User: The target is a CBS domain-containing protein from Asticcacaulis: MHVKDIMSADFKFARPQTTLREAAVLMRDGDYGYLPIGDSEKLKGAVTDRDIVIRAVAAGLSADTPVSEIMSESIIYCFEDDDIREAADMMKREQIRRLAVLNDAKRLVGIITLGDIARADEQRLAGEIELQVAQPA
The starting binder is a nanobody: EVQLVESGGGLVQPGGSLRLSCAASGFTGPIPSMSWVRQAPGKGLEWIGRITLIKQTYYNPSLQSLVTISRDNSKNTLYLQMNSLRAEDTATYYCARGFTSDIEDMDYWGQGTTVTVSS

Backbone model:
């Protein structure tokens, strides 16, 4: 099963110029803490709700500050033709629950989450990963 | 009117160090992210690094050990410290304002300052 078979292709992302207030509204209304930043052709970065708290609020930045001032430009991603087990292994290794999904031209085509993997026919893989993470060292 | 003015360029010996400055004026309020970019003679533009309002830095991995970017927000001034310079570091050095580390996203550019490393 490939990432493109279960990913969310109906995703939203924000531009680098999007303000912190606008980003927070998107996160609140969409009930998610991760927002990819870029345009329809190219991923430029990502921002989390924790980033807004730690990097912007703690630094006294106004809500009108662009997200690009606090976003991460080091994006963890996978490809749409990757096996979903590879995506799950990457989430485990990087300790993240969401990945940007790129096509061969490195354009953003979707977002895959740990929840997407858990809901797909590959629930055994997700369950096996959860068992390994929960096991004592 | 937004203006970016680089200074500090000149002739330096191989192995030497140099600090470049970029003074920014004409902005209303704090200057957002600023980058250093260079262009060697006959070559394309090469992004060096970016610094944000909160002084978070991003570097071109191939240059990271050679350069340090800093800023003084009270003076709206960006700095580039270069160490262990080599002949291949001869270039015109620009500061630029942009929202990302991509050169195509930079909307204001300085005129540049030339660094020559003699070999």
């Amino acid at each position: 099963m490939h990432v493109k078979d279960i990913m969310s292709a109906d995703f939203k992302f924000a531009r680098p110029q999007t303000t912190l207030r606008e980003a927070a509204v998107l996160m609140r209304d969409g009930d998610y803490g991760y927002l990819p930043i870029g345009d329809s052709e190219k991923l430029k970065g990502a921002v989390t709700d924790r980033d807004i708290v730690i990097r912007a609020v703690a630094a006294g930045l106004s809500a009108d500050t662009p997200v690009s001032e606090i976003m991460s430009e080091s994006i963890i991603y996978c490809f749409e033709d990757d096996d979903i087990r590879e995506a799950a292994d990457m989430m485990k290794r990087e300790q993240i629950r969401r990945l940007a999904v790129l096509n061969d031209a490195k354009r953003l085509v979707g977002i895959i989450t740990l929840g997407d993997i858990a809901r797909a026919d590959e629930q055994r893989l997700a369950g096996e990963i959860e068992l390994q993470v929960a096991q004592p060292a | 009117e937004v203006q970016l003015v680089e200074s500090g360029g000149g002739l330096v010996q191989p192995g030497g160090s140099l600090r470049l400055s970029c003074a920014a004026s004409g902005f209303t309020g704090p200057i957002p992210s600023m980058s250093w970019v260079r262009q060697a003679p006959g070559k394309g533009l090469e992004w060096i690094g970016r610094i944000t309002l909160i002084k978070q830095t991003y570097y071109n991995p191939s240059l990271q050990s050679l350069v340090t970017i800093s800023r003084d927000n009270s003076k709206n001034t960006l700095y580039l410290q270069m160490n262990s310079l080599r002949a291949e570091d001869t270039a015109t050095y620009y500061c630029a304002r942009g929202f990302t580390s991509d050169i195509e996203d930079m909307d204001y550019w300085g005129q540049g300052t030339t660094v020559t490393v003699s070999s």
Where do they meet?

Reply: Numbering sequentially along each chain, the binder's CDR1 and CDR2 gather around target E69, with CDR2 also reaching R55, L61, M71 and E73. CDR3 covers target P16, Q17 and P66 and pairs acidic side chains with K42 and K44. Binding verdicts rest on predicted structures, so both are computed, not measured.

User: Following R to S at position 50 and Y to R at position 58, how does binding compare with the start?

Reply: It is predicted to be far worse. Originally, binder R50 forms a salt bridge with target E73, while Y58 lies against that glutamate and hydrogen-bonds to target M71's backbone. The variant cannot be placed reliably, so its contacts are unknown.

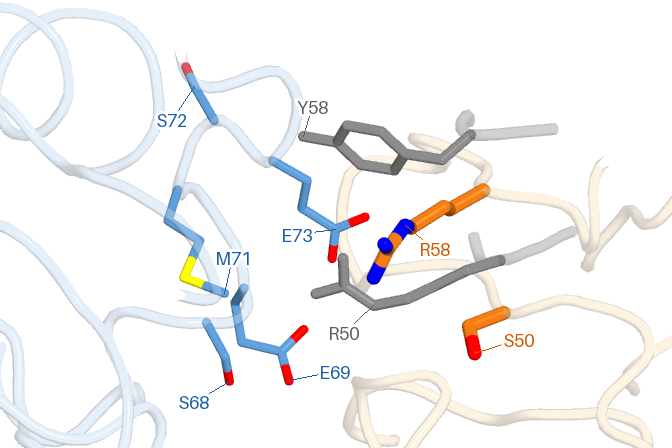
R to S at position 50 and Y to R at position 58 (old gray, new orange), with target M71 and E73 (blue). In every panel, a dashed line is a polar contact in that particular model; the text goes by what most predictions agree on, which may be fewer bonds.

User: Would I to Q at position 54 and S to H at position 101 hurt?

Reply: Yes, they're predicted to hurt badly, leaving no dependable pose. Binder I54 rests against target R55 and L61, and binder S101 hydrogen-bonds to target E73. Added polarity at the first or bulk at the second may be responsible.

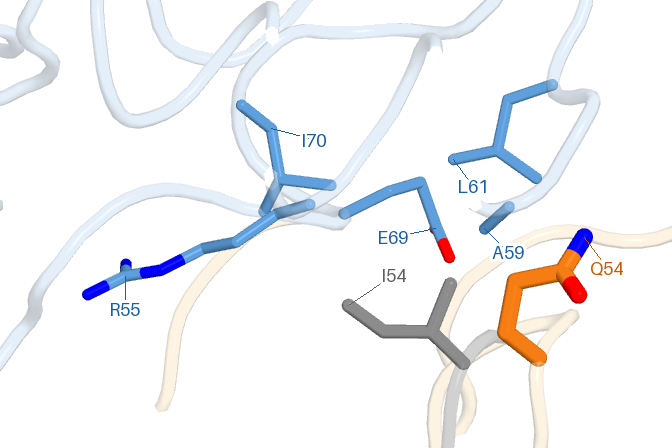
I to Q at position 54, with target R55 and L61.

User: Say what Q to M at position 56 and F to L at position 99 do.

Reply: They tighten the predicted interaction, and both enter the running best. Glutamine has no lasting contact, whereas methionine's flexible, nonpolar chain meets target R55 and I70. Leucine keeps phenylalanine's contacts and adds target P16, though binder E104 loses its bridge to target K44. Either edit could supply the gain.

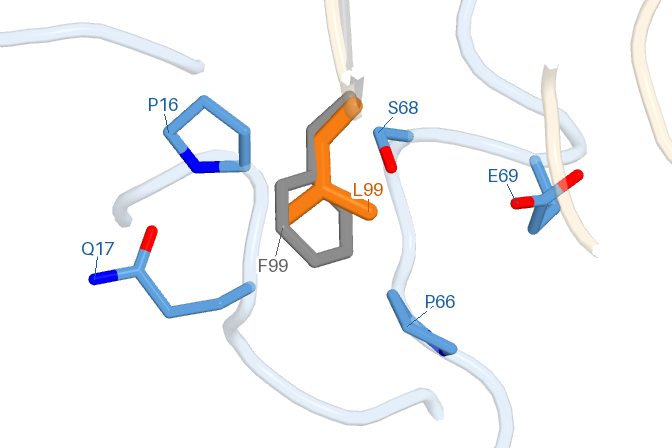
F to L at position 99, with target P16, Q17 and P66.

User: Is P to H at position 32 with M to A at position 56 deleterious?

Reply: Yes, deleterious in the prediction. Histidine reaches target P66 and E69, where proline only grazes E69, but alanine gives up target R55 and I70. That loss may outweigh the new contact.

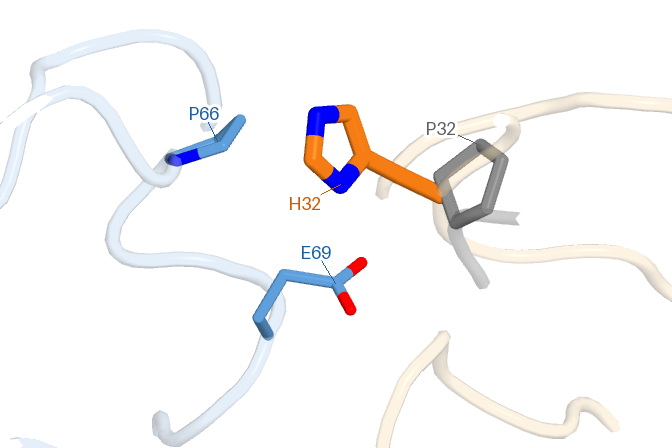
P to H at position 32, with target P66 and E69.

User: After L to N at position 53 and Y to H at position 58, how does the binder compare?

Reply: It is expected to bind comparably, and neither edit is kept. Asparagine loses leucine's packing on target L61 and E69 but retains the backbone hydrogen bond to E69. Histidine stays against target E73 without tyrosine's bond to M71, suggesting that bond is dispensable.

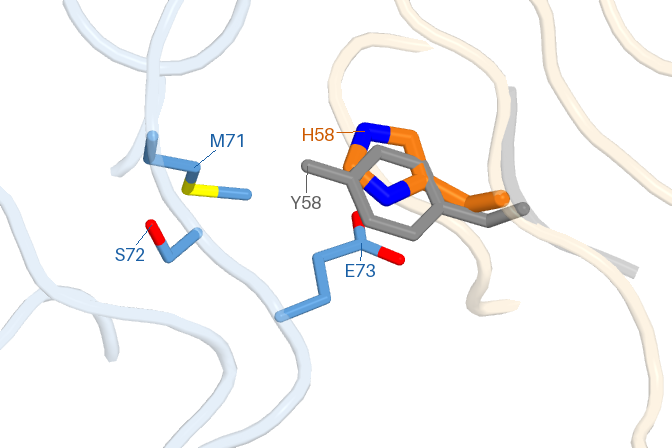
Y to H at position 58, with target M71 and E73.

User: Would M to R at position 56 and Y to F at position 58 hurt?

Reply: Yes, they're predicted to hurt. Arginine gains hydrogen bonds to the target backbone but puts positive charge beside target R55, probably causing repulsion. Phenylalanine, lacking tyrosine's hydroxyl, only brushes target M71 and E73.

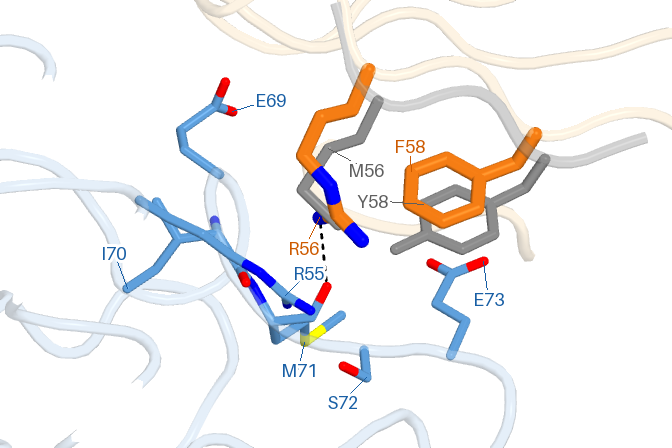
M to R at position 56 and Y to F at position 58, with target R55, M71 and E73.

User: Say what I to L at position 54 does.

Reply: It loosens the modelled interaction. Leucine keeps target R55 and L61 but trades I70 for A59, and binder T52 loses its hydrogen bond to target E69's backbone. Isoleucine's branching apparently fits better.

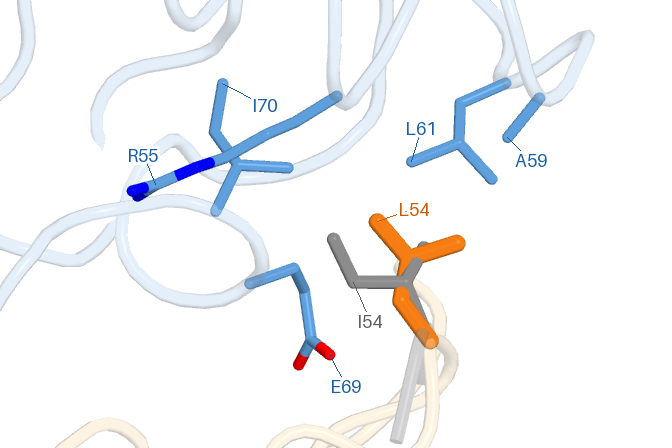
I to L at position 54, with target R55, A59, L61 and I70.

User: Is P to L at position 32 deleterious?

Reply: No; it is predicted to be advantageous and joins the running best. Proline's glancing contact with target E69 becomes packing against both P66 and E69. The longer nonpolar side chain plausibly fills spare room, although binder S101 loses its backbone bond to target E73.

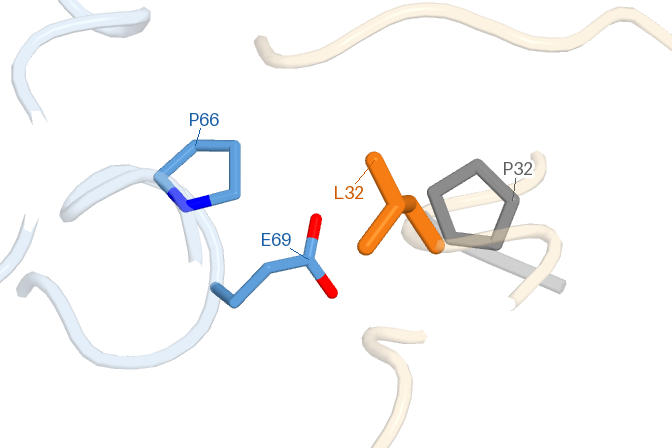
P to L at position 32, with target P66 and E69.

User: Following L to I at position 32 and D to G at position 102, how does binding compare?

Reply: Computed binding is far worse than the running best's. Isoleucine keeps target E69 but misses P66, while glycine forfeits aspartate's salt bridges to target K42 and K44. Both losses may contribute.

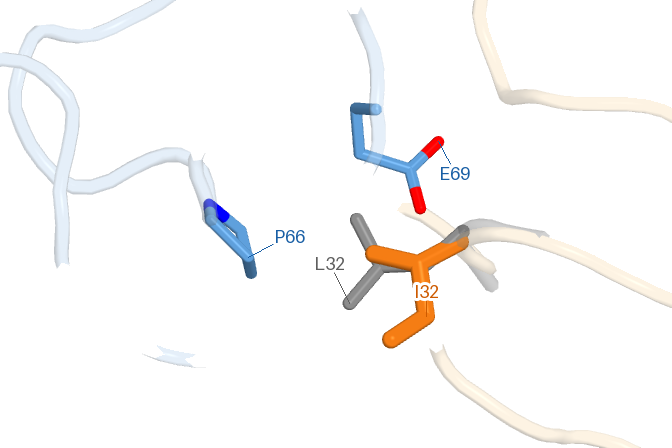
L to I at position 32, with target P66 and E69.

User: Would R to M at position 50 and L to G at position 53 hurt?

Reply: Yes, a large loss is predicted. Uncharged methionine cannot replace arginine's salt bridge to target E73 and scarcely reaches it. Glycine preserves the backbone bond to target E69, but may make the loop too flexible.

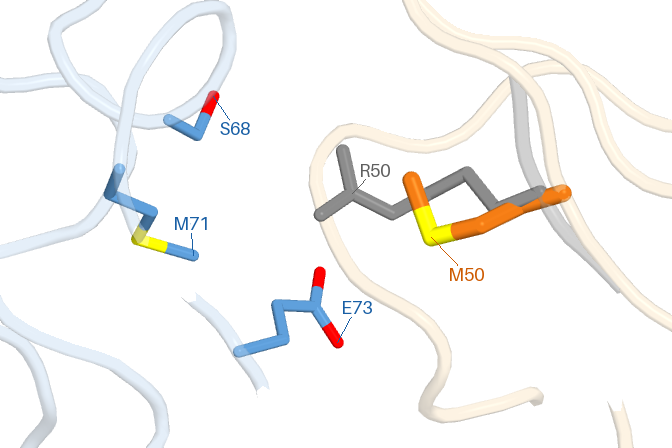
R to M at position 50, with target S68 and E73.

User: Say what L to N at position 99 and T to E at position 100 do.

Reply: They loosen the predicted interaction. Asparagine sheds leucine's packing on target P16, Q17 and P66. Glutamate turns threonine's contact with target K44 into a salt bridge, but binder D102 and D105 lose theirs, perhaps through competition.

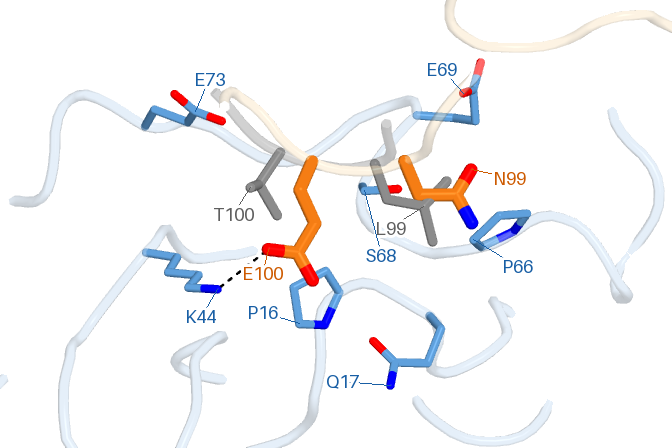
L to N at position 99 and T to E at position 100, with target P16, K44 and P66.

User: Is L to V at position 53 with M to R at position 56 deleterious?

Reply: Yes, deleterious as modelled. Valine keeps the backbone bond to target E69 and adds packing there. Arginine, like methionine, touches target R55 and I70, so its charge beside R55 is again the likely problem, though no trial isolates it.

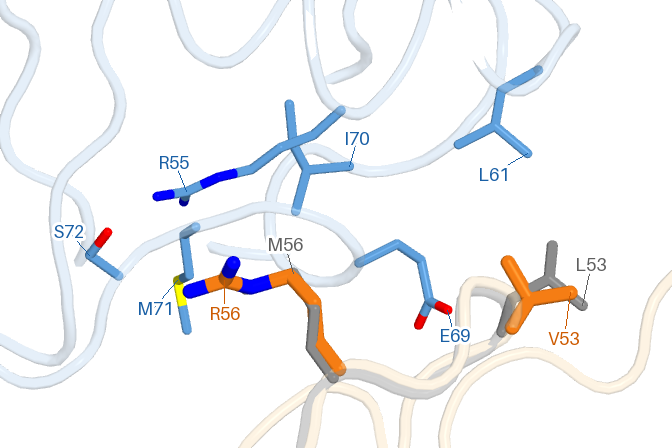
L to V at position 53 and M to R at position 56, with target R55, E69 and I70.

User: After T to K at position 100, how does the binder compare?

Reply: It is predicted to bind far worse. Lysine keeps target P16 and leaves K44 for a salt bridge with D39, while binder D102 and D105 lose bridges to target K42 and K44, respectively. Another positive charge probably unsettles this lysine patch.

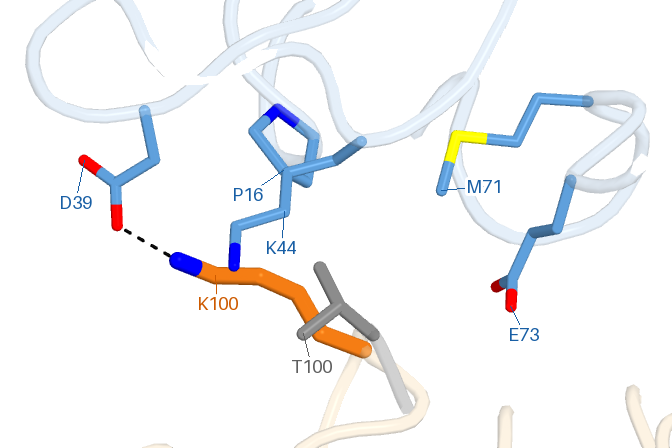
T to K at position 100, with target P16, D39 and K44.

User: Would T to P at position 100 and S to G at position 101 hurt?

Reply: Yes, they're expected to hurt greatly. Position 100 shifts from target P16 and K44 to S68, M71 and E73, and glycine loses serine's hydrogen bond to E73. Binder L99 also releases target P66 and S68, suggesting a reshaped CDR3.

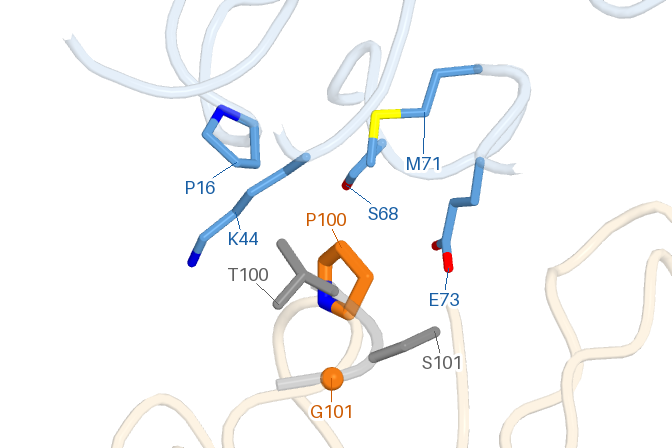
T to P at position 100 and S to G at position 101, with target P16, K44 and E73.

User: Say what Y to S at position 58 and D to W at position 102 do.

Reply: They tighten the computed interaction, and both are carried forward. Serine hydrogen-bonds to target E73 instead of M71's backbone, perhaps making room for binder R50, which now also presses against that glutamate. Tryptophan replaces salt bridges to target K42 and K44 with packing, which lysine's long hydrocarbon stem allows. The credit cannot be divided between the edits.

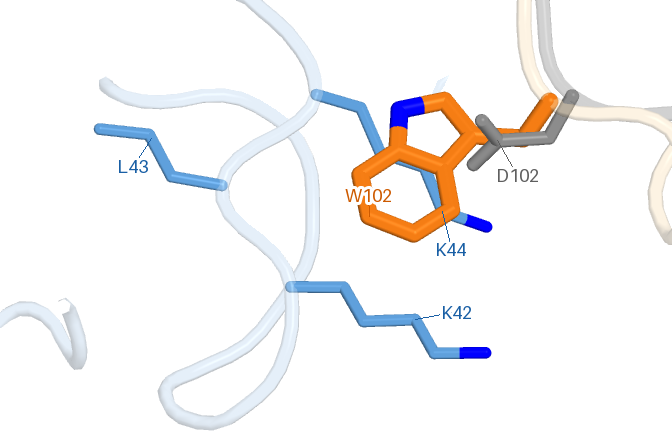
D to W at position 102, with target K42, L43 and K44.

User: Is M to N at position 56 with L to T at position 99 deleterious?

Reply: Yes, severely so in the prediction. Asparagine loses target R55 and I70; threonine keeps target Q17 and S68 but loses P16 and P66. Both side chains seem too short and polar for these surfaces.

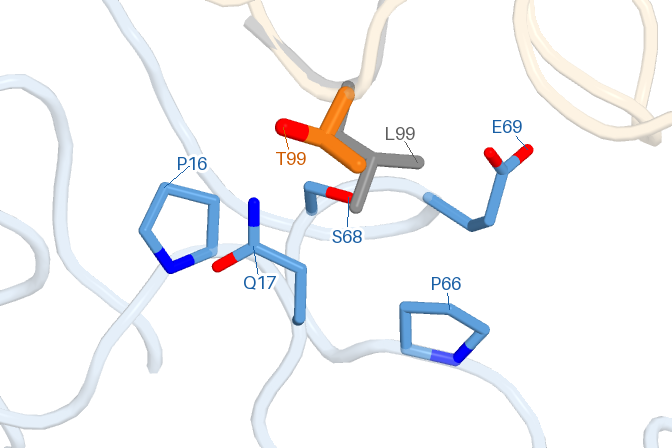
L to T at position 99, with target P16, Q17 and P66.

User: Following T to I at position 52, how does binding compare?

Reply: It is predicted to be far worse, with no trustworthy pose. Threonine nestles against target E69 and hydrogen-bonds to its backbone. Isoleucine is larger and lacks the hydroxyl, so crowding or the missing bond could explain this.

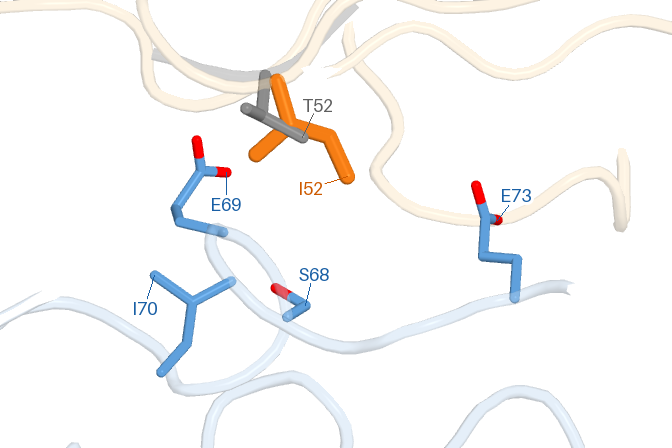
T to I at position 52, laid onto the earlier design's pose, with target S68, E69 and I70.

User: Which design is best overall?

Reply: This one, predicted to bind far better than the start: EVQLVESGGGLVQPGGSLRLSCAASGFTGPILSMSWVRQAPGKGLEWIGRITLIKMTSYNPSLQSLVTISRDNSKNTLYLQMNSLRAEDTATYYCARGLTSWIEDMDYWGQGTTVTVSS
It carries P to L at position 32, Q to M at position 56, Y to S at position 58, F to L at position 99 and D to W at position 102, and its modelled interface is confident.

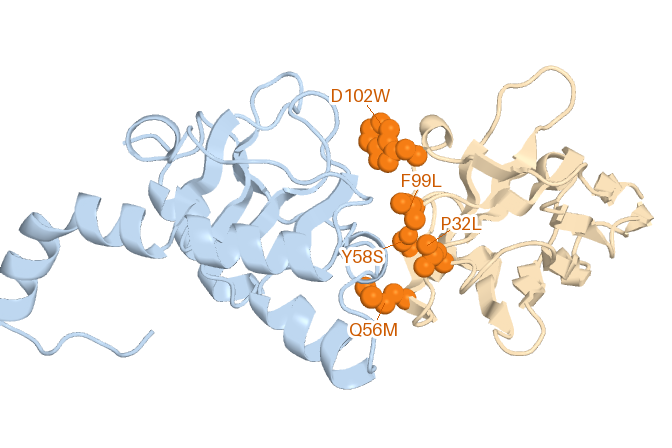
The final complex, target pale blue and binder pale orange, with side chains that differ from the start as orange spheres.

User: What does this target want from a binder?

Reply: The predictions favor polar partners for two target glutamates: binder S33 and T52 at E69, and binder R50, S58 and S101 at E73. Around these they favor well-fitted nonpolar side chains: binder L32 and L99 at the patch around target P66, and binder I54 and M56 across target R55, L61 and I70. Target K42 and K44 suit a mix of packing and charge, supplied by the binder's small, neutral T100, aromatic W102, and acidic E104 and D105.

Single edits argue against isoleucine at binder position 52, leucine at 54 and lysine at 100. Paired edits suggest, less certainly, avoiding arginine at 56, short side chains at 56 or 99, glycine at 101 or 102, and the loss of R50.